The target was a ryanodine receptor Ryr domain-containing protein from Paludibacter sp.

Target sequence: MVCAAKKSGTIVYDPQPIDLEDVELTENMIELREAIAENAHDVWAAARINEGWTVGLVRDDDKKQHPDLIPYADLPDSEKQYDRDMAMNTIKLVRKLGYDFVKHSNKELQRLLINKLRAQEEIYHCKKCGASVFKWQLYCDQCGNKLENNDFCN

Starting minibinder sequence: QDRDRRRRRDRRRDFRERYFSPQYFQSLFAFLQSYFGGLSEDAAEFRRDLSSALRDLLRAYDNERFQ

Computed backbone of the complex, before any changes:
Amino acid sequence: MVCAAKKSGTIVYDPQPIDLEDVELTENMIELREAIAENAHDVWAAARINEGWTVGLVRDDDKKQHPDLIPYADLPDSEKQYDRDMAMNTIKLVRKLGYDFVKHSNKELQRLLINKLRAQEEIYHCKKCGASVFKWQLYCDQCGNKLENNDFCN
Amino acid sequence: QDRDRRRRRDRRRDFRERYFSPQYFQSLFAFLQSYFGGLSEDAAEFRRDLSSALRDLLRAYDNERFQ
């Protein structure tokens, strides 16, 4: 049931975020948390650099300077924590919505799965490097090429 | 008090610039789809489900974390 309207004839926005307190993270998700956090930082930093920002001791919008315009790995832990919190909540949200994570970069497992499914005659090939891929793969596990519908061939 | 207030304002602006941007959402979805390893047939539903829920989470976080 969607609760976006009120019976009093006045619509009040009442956001209903999903409760994440009962979602547990495994040790495998800690690596994913760091990758998501670093990506969020890098996307922000790249946008700032493209707009002419540089690193500085304090945030200064007039000079376009920010202290966090450095690599994620070099950030103090207190600064990383903001990105880590959002990454953790994102992972928990994905799992609460009923999705799960399978690490794409496990090349040996991917190769075993490809070989097993080859007998089912549903194997495709990456246009860039020729490696065997499945249609559900978003990126080639050998070369990293993004696999779009036109990038498959038999 | 002035130093603490400035730090709180800076952190809230940093948060909004980082997480309320289209670039963040697009990059996050591309990244997660890469990590899922082929949820292509569910991709549109996943984007809709996650986008709606994530926007609510971000708004609540912004209001409660930085008040």

Nothing was measured in the laboratory: all structures and effects on binding were predicted by a model.

Swapped into the starting binder, aspartate 14 to threonine and glutamate 17 to tryptophan greatly impaired predicted binding. In the binder's first helix, Asp14 had formed a salt bridge with target Arg59 and a hydrogen bond with His66, while Glu17 had paired with target Arg48 and Arg59. The candidate could not be placed reliably, perhaps because neutral side chains left those arginines without partners.

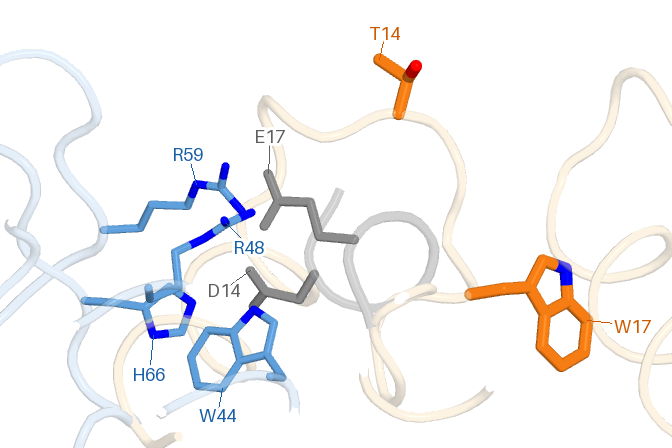
Aspartate 14 to threonine and glutamate 17 to tryptophan are overlaid on the earlier pose near target Trp44, Arg48, Arg59 and His66, with old side chains gray, new ones orange and target residues blue. Throughout, dashed lines are the polar contacts of just the one model drawn; the discussion ignores those that don't recur across predictions.

The candidate with arginine 13 to methionine, arginine 18 to glutamine, leucine 50 to alanine and phenylalanine 66 to histidine performed far worse in prediction than the starting design. No dependable pose emerged. Binder Arg13 and Arg18 had formed salt bridges with target Asp61 and Asp83, respectively, and Leu50 had rested against target Leu93 and Val94. Losing either charge or hydrophobic bulk could have been responsible.

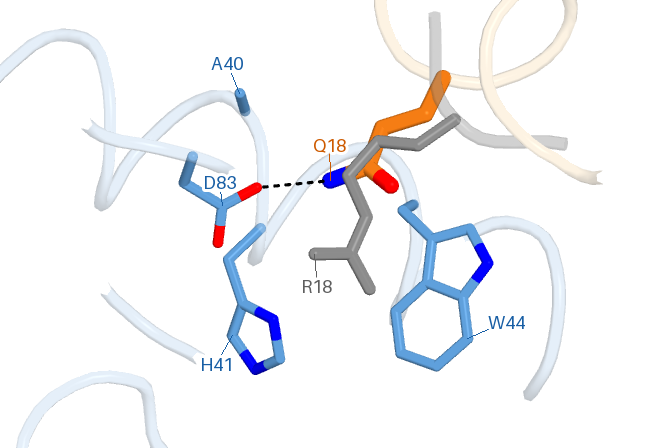
Arginine 18 to glutamine is shown with target Ala40, His41, Trp44 and Asp83.

Modelling arginine 18 to lysine with alanine 30 to proline suggested better binding, and both were carried forward. Binder Lys18 preserved the salt bridge to target Asp83 and the contact with Trp44, and also reached Ala40. In the second helix, Pro30 met target Leu117, where alanine had lacked a steady partner. The pose also shifted, so the gain could not be assigned to either substitution.

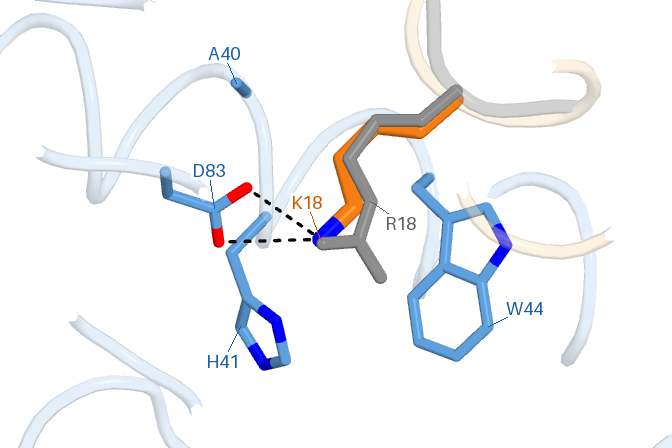
Arginine 18 to lysine is shown near target Ala40, Trp44 and Asp83, with the old binder overlaid on the new pose.

Once tyrosine 19 to glutamine and serine 34 to valine were introduced, the predicted interaction weakened sharply. Binder Tyr19 had lain against target Ala40 and Met86 and hydrogen-bonded to Asp83, while Ser34 had touched target Ile114. The candidate had no trustworthy pose, possibly because flexible glutamine could not cover the methionine as a ring had.

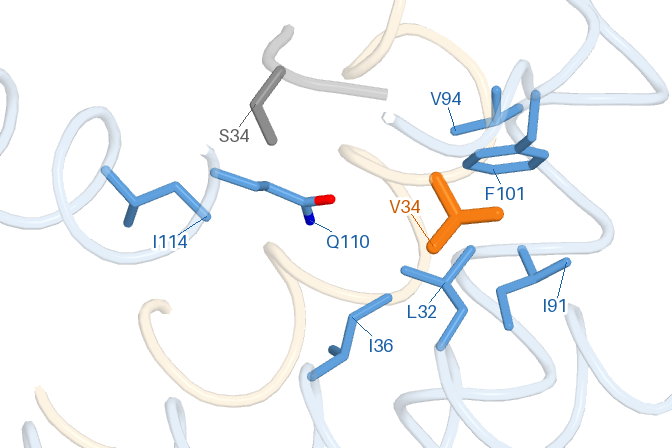
Serine 34 to valine is overlaid on the earlier pose near target Phe101, Gln110 and Ile114.

Leucine 32 to lysine with alanine 44 to leucine was a probable impairment. Binder Leu32 had grazed target Ile36, Thr90, Val94 and Phe101, a largely nonpolar surface presumably ill suited to a charge. Neither new residue made steady contact, the pose moved, and binder Ser27 lost its hydrogen bond to target Asn39.

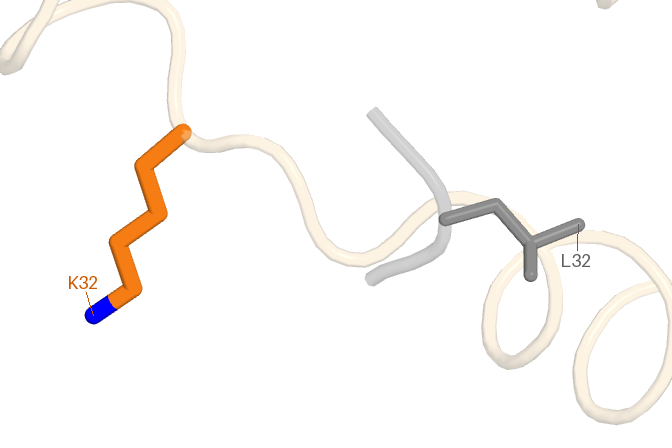
Leucine 32 to lysine is shown with the old binder overlaid on the new pose and no target residue close enough to draw.

Placed in the best design so far, glutamate 17 to methionine and tyrosine 19 to alanine severely impaired predicted binding. Methionine could not reproduce the salt bridges to target Arg48 and Arg59, and alanine was probably too short to cover target Met86. The model found no reliable placement.

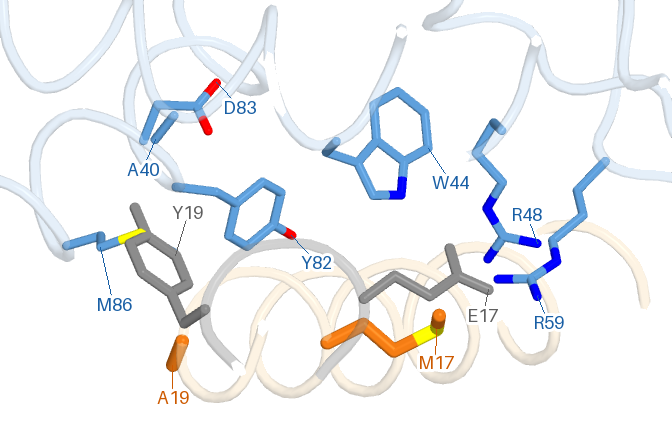
Glutamate 17 to methionine and tyrosine 19 to alanine are shown with target Arg48, Arg59, Asp83 and Met86.

The form carrying glutamate 17 to alanine and serine 27 to leucine was predicted to perform far worse than the best design so far. It removed both the carboxylate facing target Arg48 and Arg59 and the hydroxyl bonded to target Asn39. These polar pairings may have helped orient the helices, since the pose became uncertain without them.

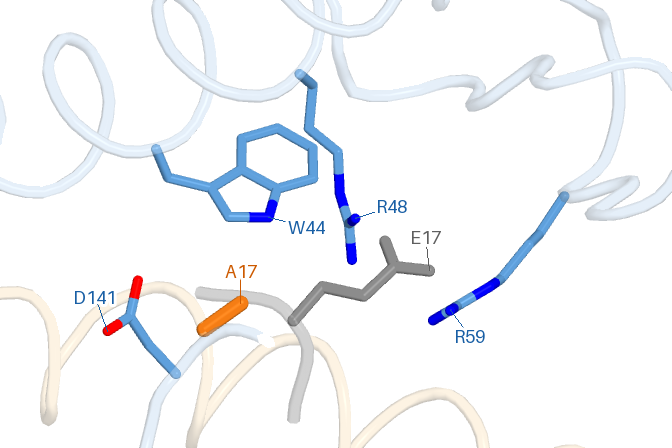
Glutamate 17 to alanine is shown with target Trp44, Arg48, Arg59 and Asp141.

Modelling lysine 18 to serine, leucine 28 to glutamine, phenylalanine 29 to leucine and leucine 50 to tryptophan suggested much poorer binding. No credible pose remained. Serine gave up the salt bridge to target Asp83, and tryptophan may have crowded target Leu93, Val94 and Leu97, where leucine had fitted. Binder Leu28 had only brushed target Ile36 and Thr90, and Phe29 had touched target Trp136.

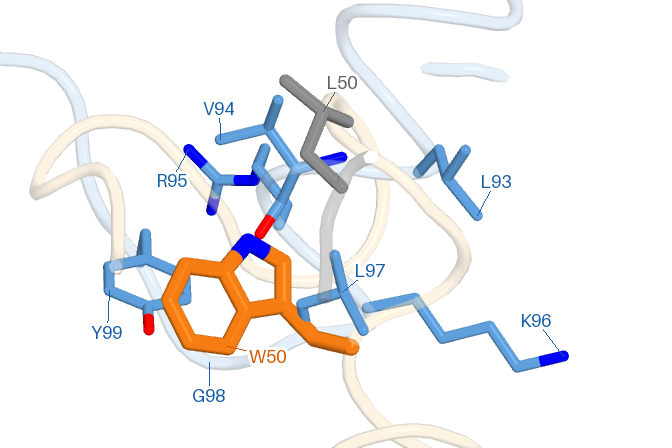
Leucine 50 to tryptophan is overlaid on the earlier pose near target Leu93, Val94, Leu97 and Tyr99.

With alanine 53 to valine and leucine 54 to histidine in the third helix, the modelled interaction weakened. Binder Val53 touched target Leu93 and Leu97, but His54 lost the contact that leucine had made with Leu93. The more polar histidine may have suited this hydrophobic patch poorly, although valine's bulk could also have contributed.

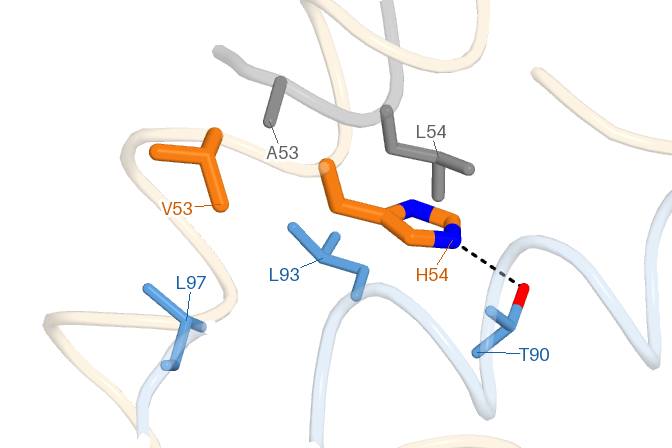
Alanine 53 to valine and leucine 54 to histidine are shown with target Thr90, Leu93 and Leu97.

Arginine 11 to lysine with glutamine 33 to tyrosine was a probable improvement, and both were retained. Binder Lys11 kept arginine's contacts with target Glu79 and Tyr82 and added a salt bridge to Asp68. Tyr33 settled against target Leu117, where glutamine had made no lasting contact. Better charge pairing, added nonpolar contact or both could have explained the gain.

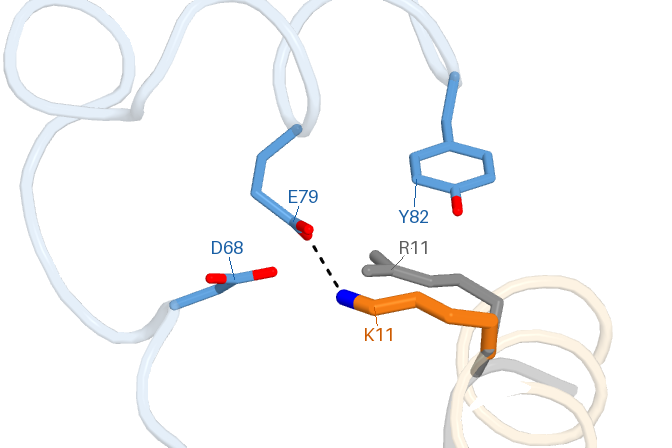
Arginine 11 to lysine is shown with target Asp68, Glu79 and Tyr82.

Swapped into the best design so far, alanine 53 to glycine and arginine 65 to tyrosine boosted predicted binding and were kept. Binder Gly53 only skimmed target Leu93, whereas alanine had contacted Leu93 and Leu97. Tyr65, however, lay against target Tyr82, where arginine had by then no steady partner. This aromatic contact may have outweighed the loss, as may new contacts from binder residues 20 to 22 to target Gln137, Asp141 and Val133.

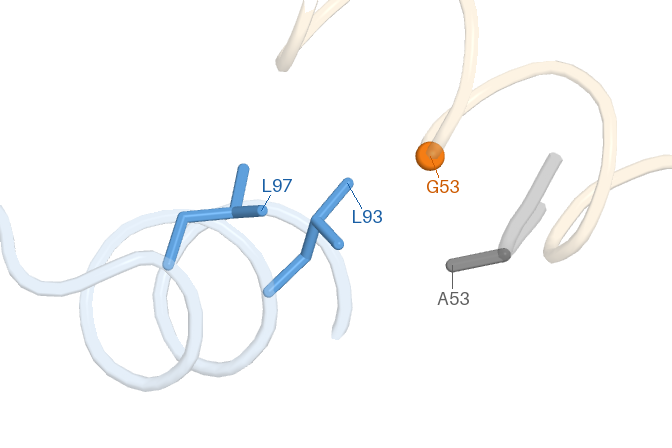
Alanine 53 to glycine is shown with target Leu93 and Leu97.

The candidate combining proline 22 to leucine, glutamine 23 to phenylalanine, leucine 57 to glutamine and aspartate 62 to methionine fared far worse in prediction than the best design so far. Binder Pro22 had touched target Val133 and Phe134, and Leu57 had covered target Met86 and Asn89; the other replaced residues were peripheral. Disturbing either packing site might have explained the lack of a reliable pose.

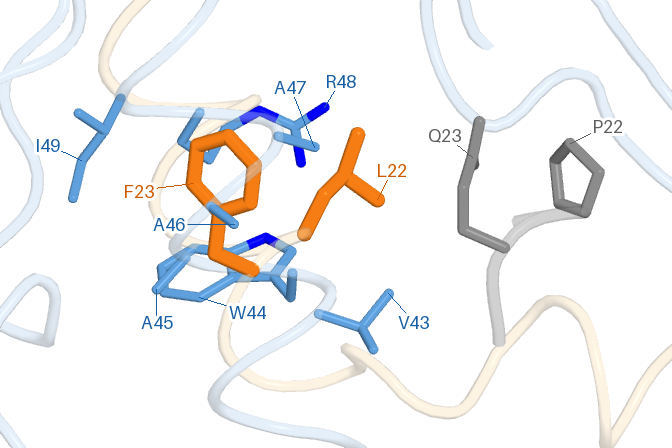
Proline 22 to leucine and glutamine 23 to phenylalanine are overlaid on the earlier pose near target Val43, Trp44 and Arg48.

Modelling aspartate 10 to glutamate with phenylalanine 36 to glutamate suggested much poorer binding. From the loop after the second helix, binder Phe36 had nestled against target Val94, Tyr99, Asp100 and Phe101. Glu36 held none of these contacts, plausibly because a carboxylate suited that mostly hydrophobic site poorly. The pose shifted, and binder Glu10 retained only a faint contact with target Arg59.

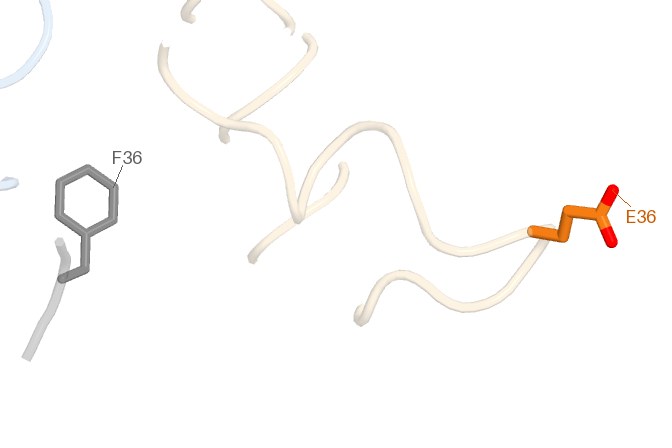
Phenylalanine 36 to glutamate is shown with the old binder overlaid on the new pose and no target residue near enough to draw.

Once arginine 16 to isoleucine and phenylalanine 36 to arginine were introduced, the computed interaction weakened greatly. Binder Ile16 lost arginine's contact with target Tyr139, Arg36 left the site around target Tyr99 and Phe101, and the pose moved. Charge of either sign thus appeared unwelcome at binder position 36, although neither had been tested alone.

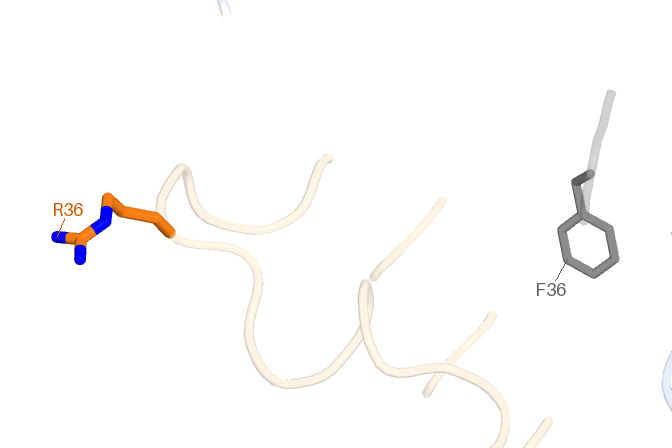
Phenylalanine 36 to arginine is shown with the old binder overlaid on the new pose and no target residue within drawing range.

Together, tyrosine 19 to histidine, glutamine 26 to glutamate, phenylalanine 36 to leucine and asparagine 63 to glutamine were a probable improvement, and all were adopted. Binder His19 kept a ring against target Met86 without tyrosine's hydrogen bond to Asp83, and Leu36 maintained hydrophobic contact with target Tyr99 and Phe101. Binder Glu26 lost contact with target Phe134, and position 63 remained unengaged. Although binder Tyr65 gained a hydrogen bond to target Asp85, the contacts did not clearly explain the improvement.

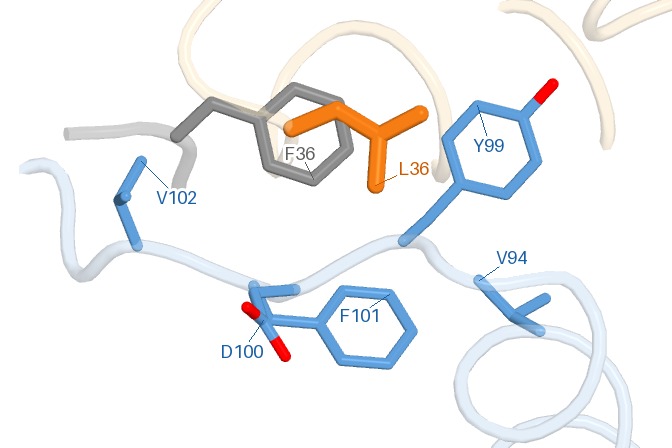
Phenylalanine 36 to leucine is shown with target Val94, Tyr99, Asp100 and Phe101.

Added to the best design so far, glutamate 17 to glutamine, leucine 36 to histidine, leucine 39 to glutamine and serine 40 to methionine greatly impaired predicted binding. Binder Gln17 lost the salt bridges to target Arg48 and Arg59 and touched Asp141 instead, suggesting that similar shape could not replace charge. Binder His36 gave up target Tyr99 and Phe101, and Gln39 had no steady partner. A new contact from binder Met40 to target Lys116 apparently did not compensate.

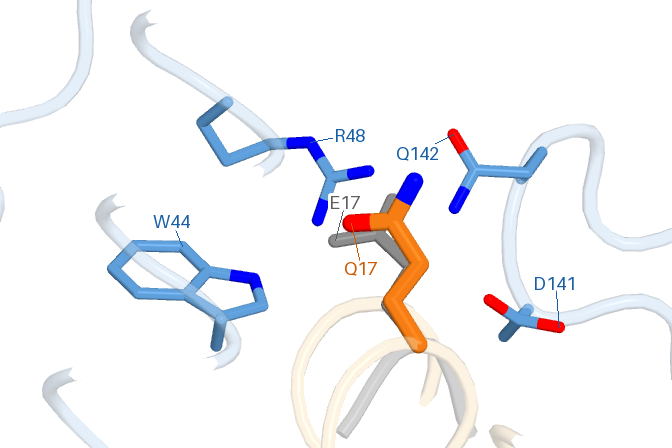
Glutamate 17 to glutamine is shown near target Trp44, Arg48 and Asp141, with the old binder overlaid on the new pose.

The form with glutamate 17 to lysine, leucine 39 to alanine, alanine 43 to glutamine and leucine 57 to glutamate was predicted to perform worse than the best design so far. Binder Lys17 found a salt bridge with target Glu51 but brought positive charge close to Arg48, while Glu57 lost leucine's contact with target Met86. Either could have outweighed the smaller changes, in which binder Ala39 lost light contacts and Gln43 met target Leu117.

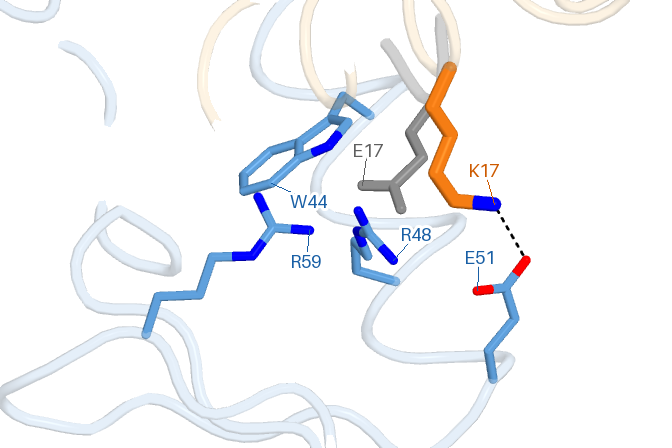
Glutamate 17 to lysine is shown with target Trp44, Arg48, Glu51 and Arg59.

The best design overall was the candidate that introduced His19, Glu26, Leu36 and Gln63 into a binder already carrying Lys11, Lys18, Pro30, Tyr33, Gly53 and Tyr65. Its predicted binding was far better than that of the starting design, and its interface was modelled with confidence.

Final sequence: QDRDRRRRRDKRRDFREKHFSPQYFESLFPFLYSYLGGLSEDAAEFRRDLSSGLRDLLRAYDQEYFQ

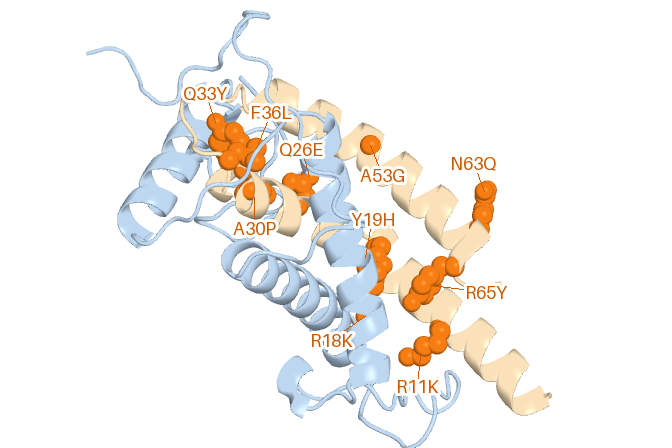
The final complex is shown with the target pale blue, the binder pale orange and side chains differing from the start as orange spheres.

Because substitutions were always combined, the preferences of individual positions remained inferences. Along the binder's first helix, the predictions favored complementary charges: Asp14 and Glu17 facing the target's Arg59 and Arg48, and lysines at 11 and 18 facing its Asp68, Glu79 and Asp83. Every candidate that replaced Glu17 or neutralized position 18 fared worse.

Elsewhere they favored mainly nonpolar coverage. This meant a ring at binder position 19 and leucine at 57 over target Met86, leucines at 32 and 36 beside target Phe101, and leucines at 50 and 54 toward the helix bearing target Leu93. Tyrosines at binder positions 33 and 65, against target Leu117 and Tyr82, accompanied gains, and Ser27 supplied a hydrogen bond to target Asn39. The changes to avoid, by these predictions, were removing the first helix's salt bridges, greatly shrinking or enlarging Leu50, and putting charged or polar side chains at binder positions 32, 36, 54 or 57.